The target is the probable autolysin SsaALP from Staphylococcus aureus.

Target sequence: STQHTVQSGESLWSIAQKYNTSVESIKQNNQLDNNLVFPGQVISVGGSDAQNTSNTSPQAGSASSHTVQAGESLNIIASRYGVSVDQLMAANNLRGYLIMPNQTLQIPNGGSGGTTPTATTGSNGNASSFNHQNLYTAGQCTWYVFDRRAQAGSPISTYWSDAKYWAGNAANDGYQVNNTPSVGSIMQSTPGPYGHVAYVERVNGDGSILISEMNYTYGPYNMNYRTIPASEVSSYAFIH

Starting minibinder sequence: DEEEERMRGLERQMENLKEIVEELGDEDAEEIQRLANNFFNTDKELGFPESEIERLFREYLGQ

Predicted complex (target, then binder):
Amino acid sequence: STQHTVQSGESLWSIAQKYNTSVESIKQNNQLDNNLVFPGQVISVGGSDAQNTSNTSPQAGSASSHTVQAGESLNIIASRYGVSVDQLMAANNLRGYLIMPNQTLQIPNGGSGGTTPTATTGSNGNASSFNHQNLYTAGQCTWYVFDRRAQAGSPISTYWSDAKYWAGNAANDGYQVNNTPSVGSIMQSTPGPYGHVAYVERVNGDGSILISEMNYTYGPYNMNYRTIPASEVSSYAFIH
Amino acid sequence: DEEEERMRGLERQMENLKEIVEELGDEDAEEIQRLANNFFNTDKELGFPESEIERLFREYLGQ
Repeated sequence: STQHTVQSGESLWSIAQKYNTSVESIKQNNQLDNNLVFPGQVISVGGSDAQNTSNTSPQAGSASSHTVQAGESLNIIASRYGVSVDQLMAANNLRGYLIMPNQTLQIPNGGSGGTTPTATTGSNGNASSFNHQNLYTAGQCTWYVFDRRAQAGSPISTYWSDAKYWAGNAANDGYQVNNTPSVGSIMQSTPGPYGHVAYVERVNGDGSILISEMNYTYGPYNMNYRTIPASEVSSYAFIH
Repeated sequence: DEEEERMRGLERQMENLKEIVEELGDEDAEEIQRLANNFFNTDKELGFPESEIERLFREYLGQ
């Protein structure tokens, strides 16, 4: 059997595609109960464990359906129900990976029910009992980033004032502040009298980053995504 | 008039999301879904009807 050491950013789905196998086969080979893998984990991705005694679905009409909830992806839903993304897409005639809340998906093979995902709560060094009520002005960049950090499990203070003060106030509250982006960090810049903050959604291999922000391109209450070229990244502060 | 301007704002946001989704390609499926979910939740929290956001997703992203 072939062994694969999980790299940062991989999923069972991406590993299955790399080795031309299925998530289900990898789970069986490794006795995994869910689709979660962690960097550094060694998994078996090949071999002849494919004793596929697959004749197990007598209830042809037992395929369940799933109403997409906000925050779900095909990978999450497929993992919950023990099917592959490809099987789920085929069962629903999907051309792409994007799904919408309230969309109904048919779960092939009568998926055996969801396990409650174990939320891994990030530990911020026991520093954070912050008020999660968002006291920033709705429609402003600060309001958006506060909410986005809370949704990502990395809450921040609602009392950091105008965006231009955030790096200093974050440092005073014990957050790491530097010029190196990471996914989930806050990009702070100082345009105009109030400054601006944005949330880092992706760090690209070429050193550029994708951010999400509000009240920048299209005015208050309007979010946008923007790519920051690698050449400009080091000129910004990043709050982790 | 104000409602129309808010809907034009939402359409501009959807065009921005479409551009990013097209840049990322299908190999980044989980990331694309995360960005779309963030967009949906943000606009819902800002008071747009879910049905209008869903309609625009279908119009601009082809689902």

Nothing here is measured; every structure and every effect on binding is a prediction.

## Mutant 1

Binder glutamate 54 to threonine changes a helix 3 residue with no stable target contact. Here the substitution keeps predicted binding steady. Thr54 only grazes target Met100, probably too lightly to matter. The starting design remains the template, the best design so far and the basis of the next mutant.

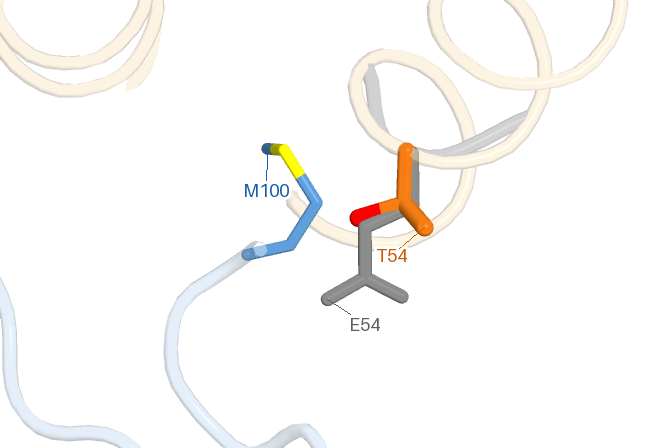
Glutamate 54 to threonine near target Met100, with the old side chain gray, the new one orange and target residues blue. These views use one predicted model apiece and draw its polar contacts as dashes; the text counts only contacts that most of the models share.

## Mutant 2

Leucine 35 to methionine alters a helix 2 residue resting against target Glu201, Leu210 and Tyr225. The substitution is predicted to be detrimental to binding and is dropped. Met35 keeps the backbone hydrogen bond to Tyr225 but loses Glu201, suggesting that branched leucine fits this largely hydrophobic patch better than flexible methionine.

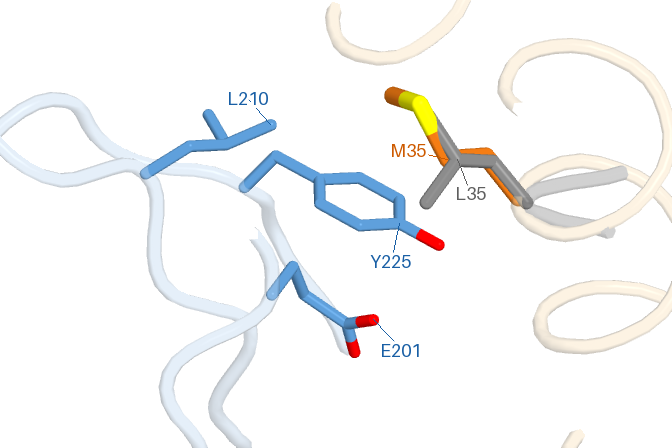
Leucine 35 to methionine beside target Glu201, Leu210 and Tyr225.

## Mutant 3

This mutant combines arginine 12 to threonine, asparagine 16 to leucine and glutamine 33 to methionine. In helix 1, Arg12 touches target Tyr218 and Asn16 hydrogen-bonds to the target backbone at Tyr225; in helix 2, Gln33 does likewise at Ile99. Relative to the template, the predicted interaction is far weaker. No reliable pose emerges, so the loss of polar side chains is only a possible cause.

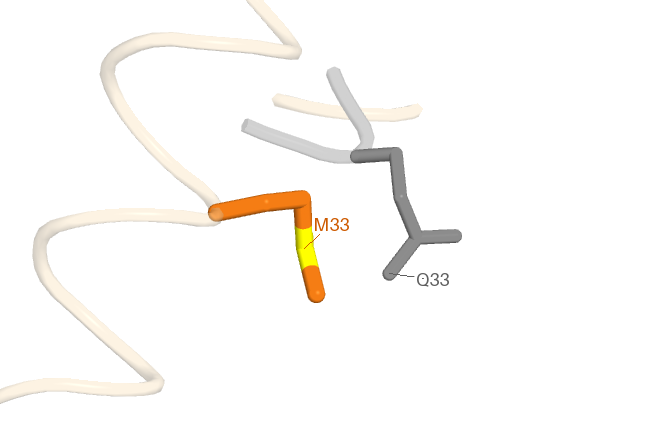
Glutamine 33 to methionine, with no target residue near enough to draw.

## Mutant 4

Arginine 6 to phenylalanine accompanies phenylalanine 39 to lysine and glutamate 45 to tyrosine. Arg6 in helix 1 grazes target Tyr221; in helix 2, Phe39 brushes target Met223 and Tyr225, and Glu45 lies near the like-charged target Asp147. This variant sharply reduces predicted affinity. The binder cannot be placed with confidence, and no single substitution can be blamed.

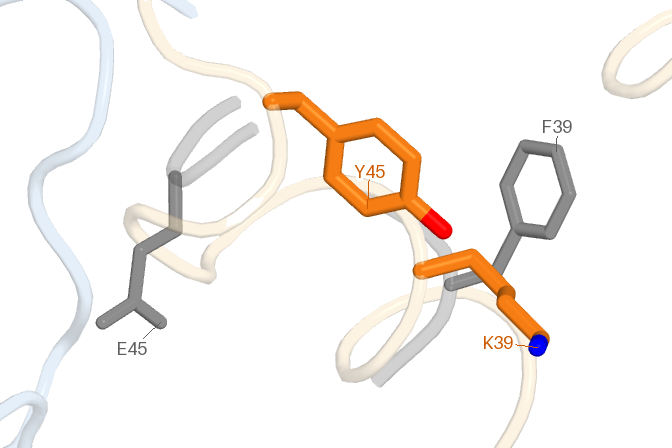
Glutamate 45 to tyrosine and phenylalanine 39 to lysine, with no target residue in drawing range.

## Mutant 5

Glutamine 13 to threonine is paired with asparagine 38 to serine. Gln13 hydrogen-bonds to target Asn222 and the Met223 backbone, and Asn38, in helix 2, to target Tyr144 and Tyr225. Here predicted binding holds steady, and the template stays. The pose shifts: Thr13 keeps the Met223 bond, while Ser38 merely touches target Arg148. New bonds to target Tyr218 and Gln151 may offset those lost.

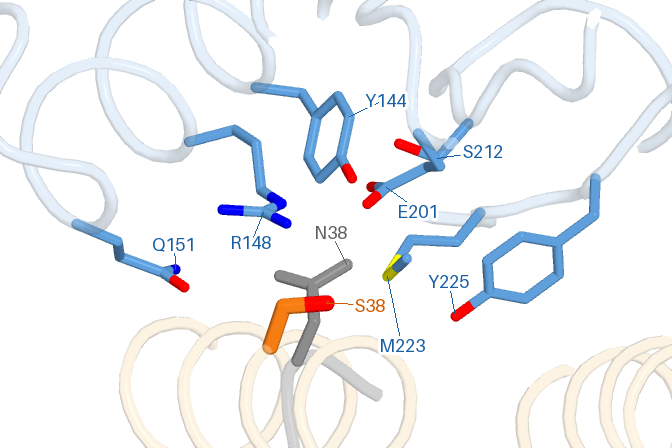
Asparagine 38 to serine among target residues including Tyr144, Arg148 and Tyr225.

## Mutant 6

Alanine 29 to glutamate and asparagine 38 to aspartate add acids to helix 2, where Ala29 touches target Tyr97 and Asn38 bonds to the two target tyrosines. The pair is predicted to be highly detrimental to binding. The added charge may be poorly accommodated, but there is no dependable pose to show how.

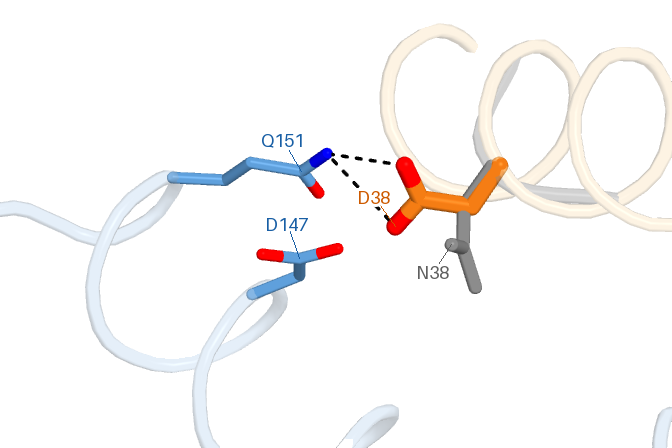
Asparagine 38 to aspartate with target Asp147 and Gln151.

## Mutant 7

Arginine 34 to aspartate reverses a helix 2 charge that just reaches target Arg148. The modelled interaction is neither stronger nor weaker than that of the template, which is retained. Asp34 finds no lasting partner in the shifted pose, suggesting that this position contributes little at this stage.

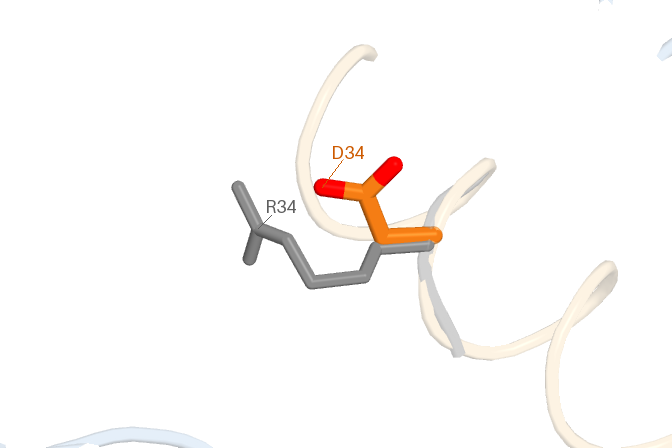
Arginine 34 to aspartate, with no target residue close enough to show.

## Mutant 8

Asparagine 16 to tyrosine comes with glutamate 30 to serine. Asn16 lies against target Asn224 and bonds to the Tyr225 backbone, while Glu30 in helix 2 touches target Asn75. The variant is computed to be strongly affinity-reducing, and its pose is uncertain. Both mutants that replace Asn16 fare badly, hinting that its hydrogen bond matters, though neither isolates it.

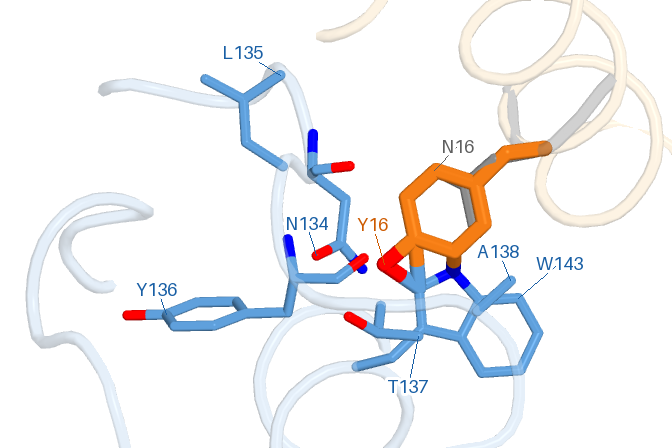
Asparagine 16 to tyrosine near target residues including Tyr136 and Trp143.

## Mutant 9

Asparagine 37 to aspartate charges a helix 2 residue that skims target Gly71, Glu72 and Ile99. Here the substitution raises predicted binding, and the mutant becomes the template. Asp37 only brushes Gly71, so its contacts do not explain the gain.

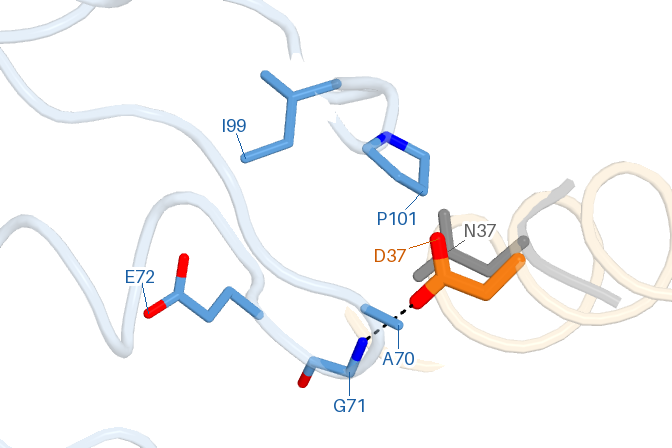
Asparagine 37 to aspartate near target residues including Gly71, Glu72 and Ile99.

## Mutant 10

Aspartate 43 to glutamine, glutamate 45 to lysine and glutamate 54 to threonine each remove an acid. Asp43 in helix 2 has no stable partner, Glu45 sits near target Asp147, and Glu54 now grazes target Met100. Applied to this binder, the set is predicted to be beneficial, and all three carry forward. Lys45 forms a salt bridge with Asp147, Gln43 skims target Met223, and Thr54 makes no lasting contact. Turning repulsion into attraction is a plausible reason, though Lys45 is not tested alone.

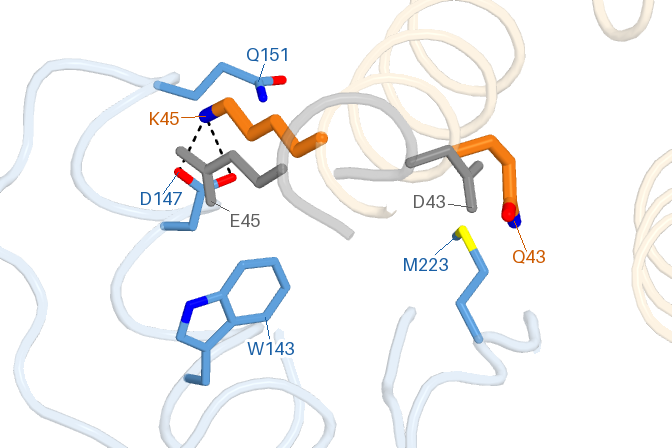
Glutamate 45 to lysine and aspartate 43 to glutamine with target Trp143, Asp147, Gln151 and Met223.

## Mutant 11

Arginine 6 to methionine, phenylalanine 48 to tyrosine and phenylalanine 57 to leucine fall in helix 1, a loop and helix 3. None of these residues steadily touches the target in the current template. The predicted interaction is about as strong as before, so none is kept. Leu57 meets target Phe38, while Met6 and Tyr48 stay unengaged; contacts gained and lost may balance.

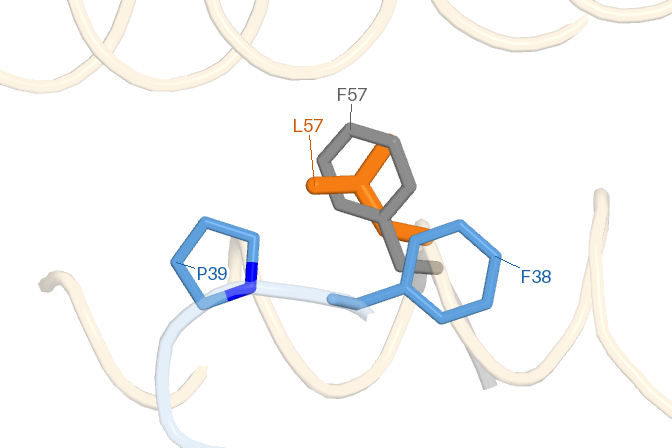
Phenylalanine 57 to leucine beside target Phe38 and Pro39.

## Mutant 12

Leucine 46 to serine shrinks a helix 2 residue lying against target Trp143 and Tyr221. The variant is affinity-neutral in the prediction and is not adopted. Ser46 retains only Tyr221, but the pose shifts, and new hydrogen bonds to target Asn222 and Ser11 may compensate.

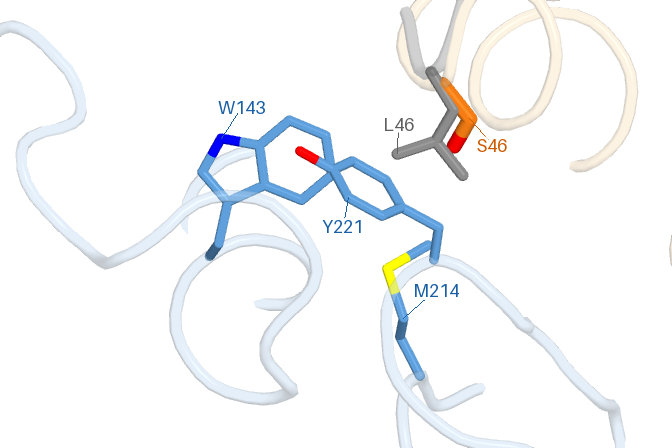
Leucine 46 to serine with target Trp143, Met214 and Tyr221.

## Mutant 13

Phenylalanine 39 to tryptophan enlarges a ring that now rests on target Met223. Here the substitution lowers predicted binding. Trp39 still touches Met223, but binder Gln13 loses its bond to that residue's backbone, perhaps because the larger ring disturbs the fit of helix 1.

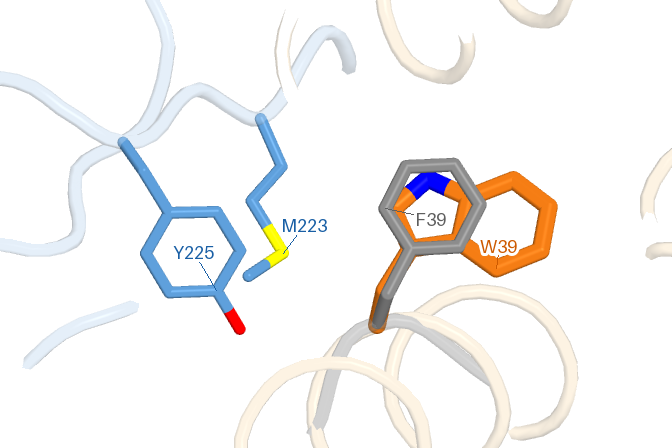
Phenylalanine 39 to tryptophan beside target Met223 and Tyr225.

## Mutant 14

Glycine 9 to alanine joins asparagine 38 to aspartate and lysine 45 to histidine. Gly9 in helix 1 grazes target Asn222, Asn38 bonds to target Tyr144 and Tyr225, and Lys45 pairs with target Asp147. The combination is predicted to be severely detrimental to binding. Ala9 changes little, while His45 touches target Trp143 without the salt bridge. Asp38 pairs with target Arg148, but loses the Tyr225 bond and lies near the negative target Glu201. Either charge change could contribute.

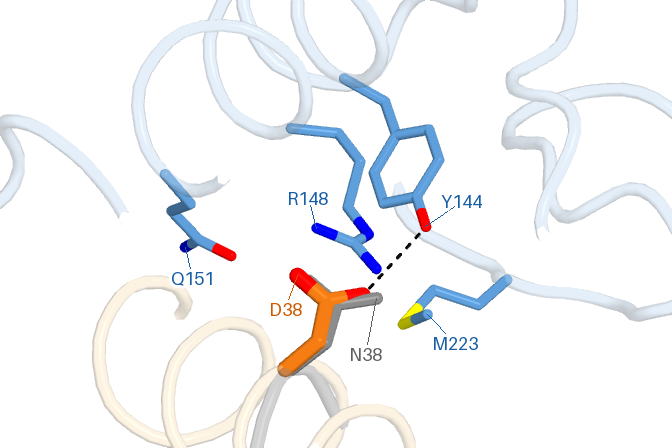
Asparagine 38 to aspartate among target Tyr144, Arg148, Gln151 and Met223.

## Mutant 15

Phenylalanine 40 to tyrosine and phenylalanine 57 to leucine replace rings in helices 2 and 3 that currently lack stable target contacts. Relative to the template, the predicted interaction is slightly stronger, and both carry forward. Tyr40 settles on target Pro39 and Leu57 on target Phe38, while binder Thr54 bonds to the Pro39 backbone. Fuller coverage of this hydrophobic loop may help, although the earlier combination containing Leu57 brings no gain.

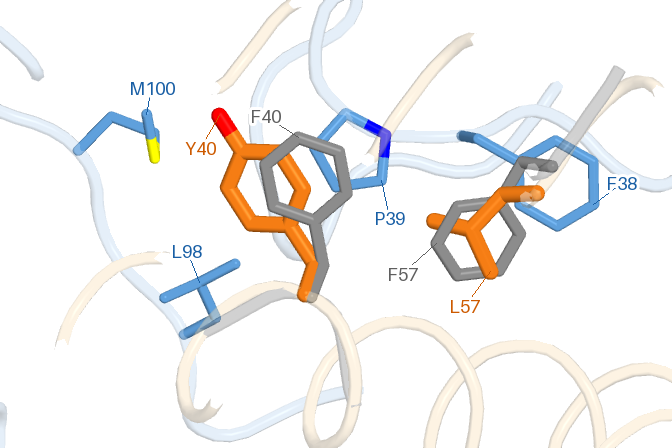
Phenylalanine 40 to tyrosine and phenylalanine 57 to leucine with target Phe38, Pro39, Leu98 and Met100.

## Mutant 16

Arginine 8 to glutamate is combined with threonine 54 to glutamate. Arg8 in helix 1 has no steady partner; Thr54 bonds to target Pro39 and touches Gly40 and Gln41. The variant is computed to be affinity-neutral, leaving the template unchanged. Glu54 rests on target Met100 in a shifted pose, suggesting that the threonine's contacts are replaceable.

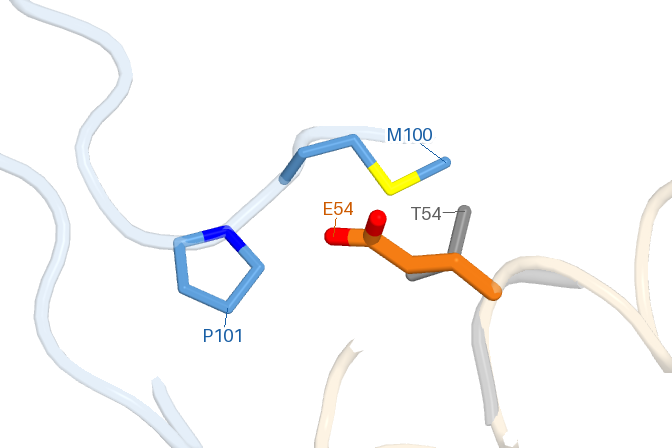
Threonine 54 to glutamate beside target Met100 and Pro101.

## Mutant 17

Leucine 35 to phenylalanine and leucine 46 to tryptophan add bulk to helix 2. Leu35 contacts target Glu201, Leu210 and Tyr225, and Leu46 contacts target Trp143 and Tyr221. Here the pair lowers predicted binding. Both rings keep those partners, and Trp46 adds target Met214 and a bond to the Tyr221 backbone. However, binder Arg12, Gln13 and Ile20 lose packing, so the bulk may push helix 1 away.

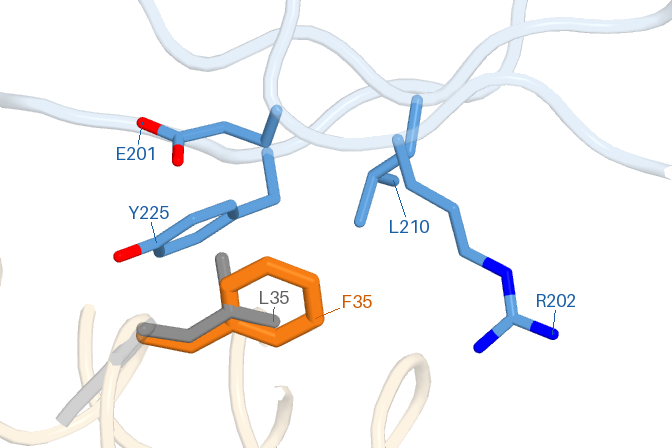
Leucine 35 to phenylalanine with target Glu201, Arg202, Leu210 and Tyr225.

## The resulting design

Mutant 15 is the best overall, with predicted binding far better than at the start. It carries Asp37, Tyr40, Gln43, Lys45, Thr54 and Leu57.

Final sequence: DEEEERMRGLERQMENLKEIVEELGDEDAEEIQRLADNFYNTQKKLGFPESEITRLLREYLGQ

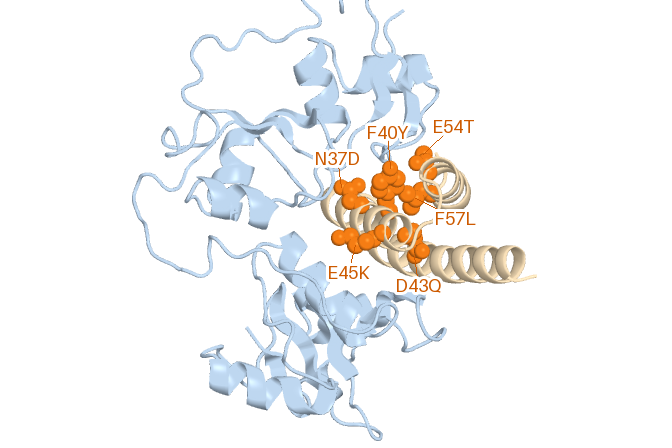
The final complex, with the target pale blue, the binder pale orange and side chains that differ from the start as orange spheres.

## What the target wants

The predictions favor a binder whose first two helices gather around the target strand from Asn222 to Tyr225. Polar side chains at binder positions 13 and 16 bond to its backbone, while hydrophobic Leu17, Ile20, Leu35 and Phe39 cover target Leu210, Met223 and Tyr225. Binder position 38 appears to suit a neutral polar residue, and position 45 a positive charge facing target Asp147. Aspartate is favored at 37 and bonds to the target Gly9 backbone in the final model, though that contact is absent when its gain first appears. Binder Tyr40 and Leu57 together add a small predicted benefit at target Pro39 and Phe38.

The predictions disfavor methionine at binder position 35 and tryptophan at 39, each tested alone. On evidence from combinations only, they also argue against aspartate at 38, bulky replacements for Asn16, and aromatic rings at both 35 and 46. Positions 34, 46 and 54 tolerate smaller polar residues, whereas extra bulk on helix 2 is best avoided where it costs helix 1 its contacts.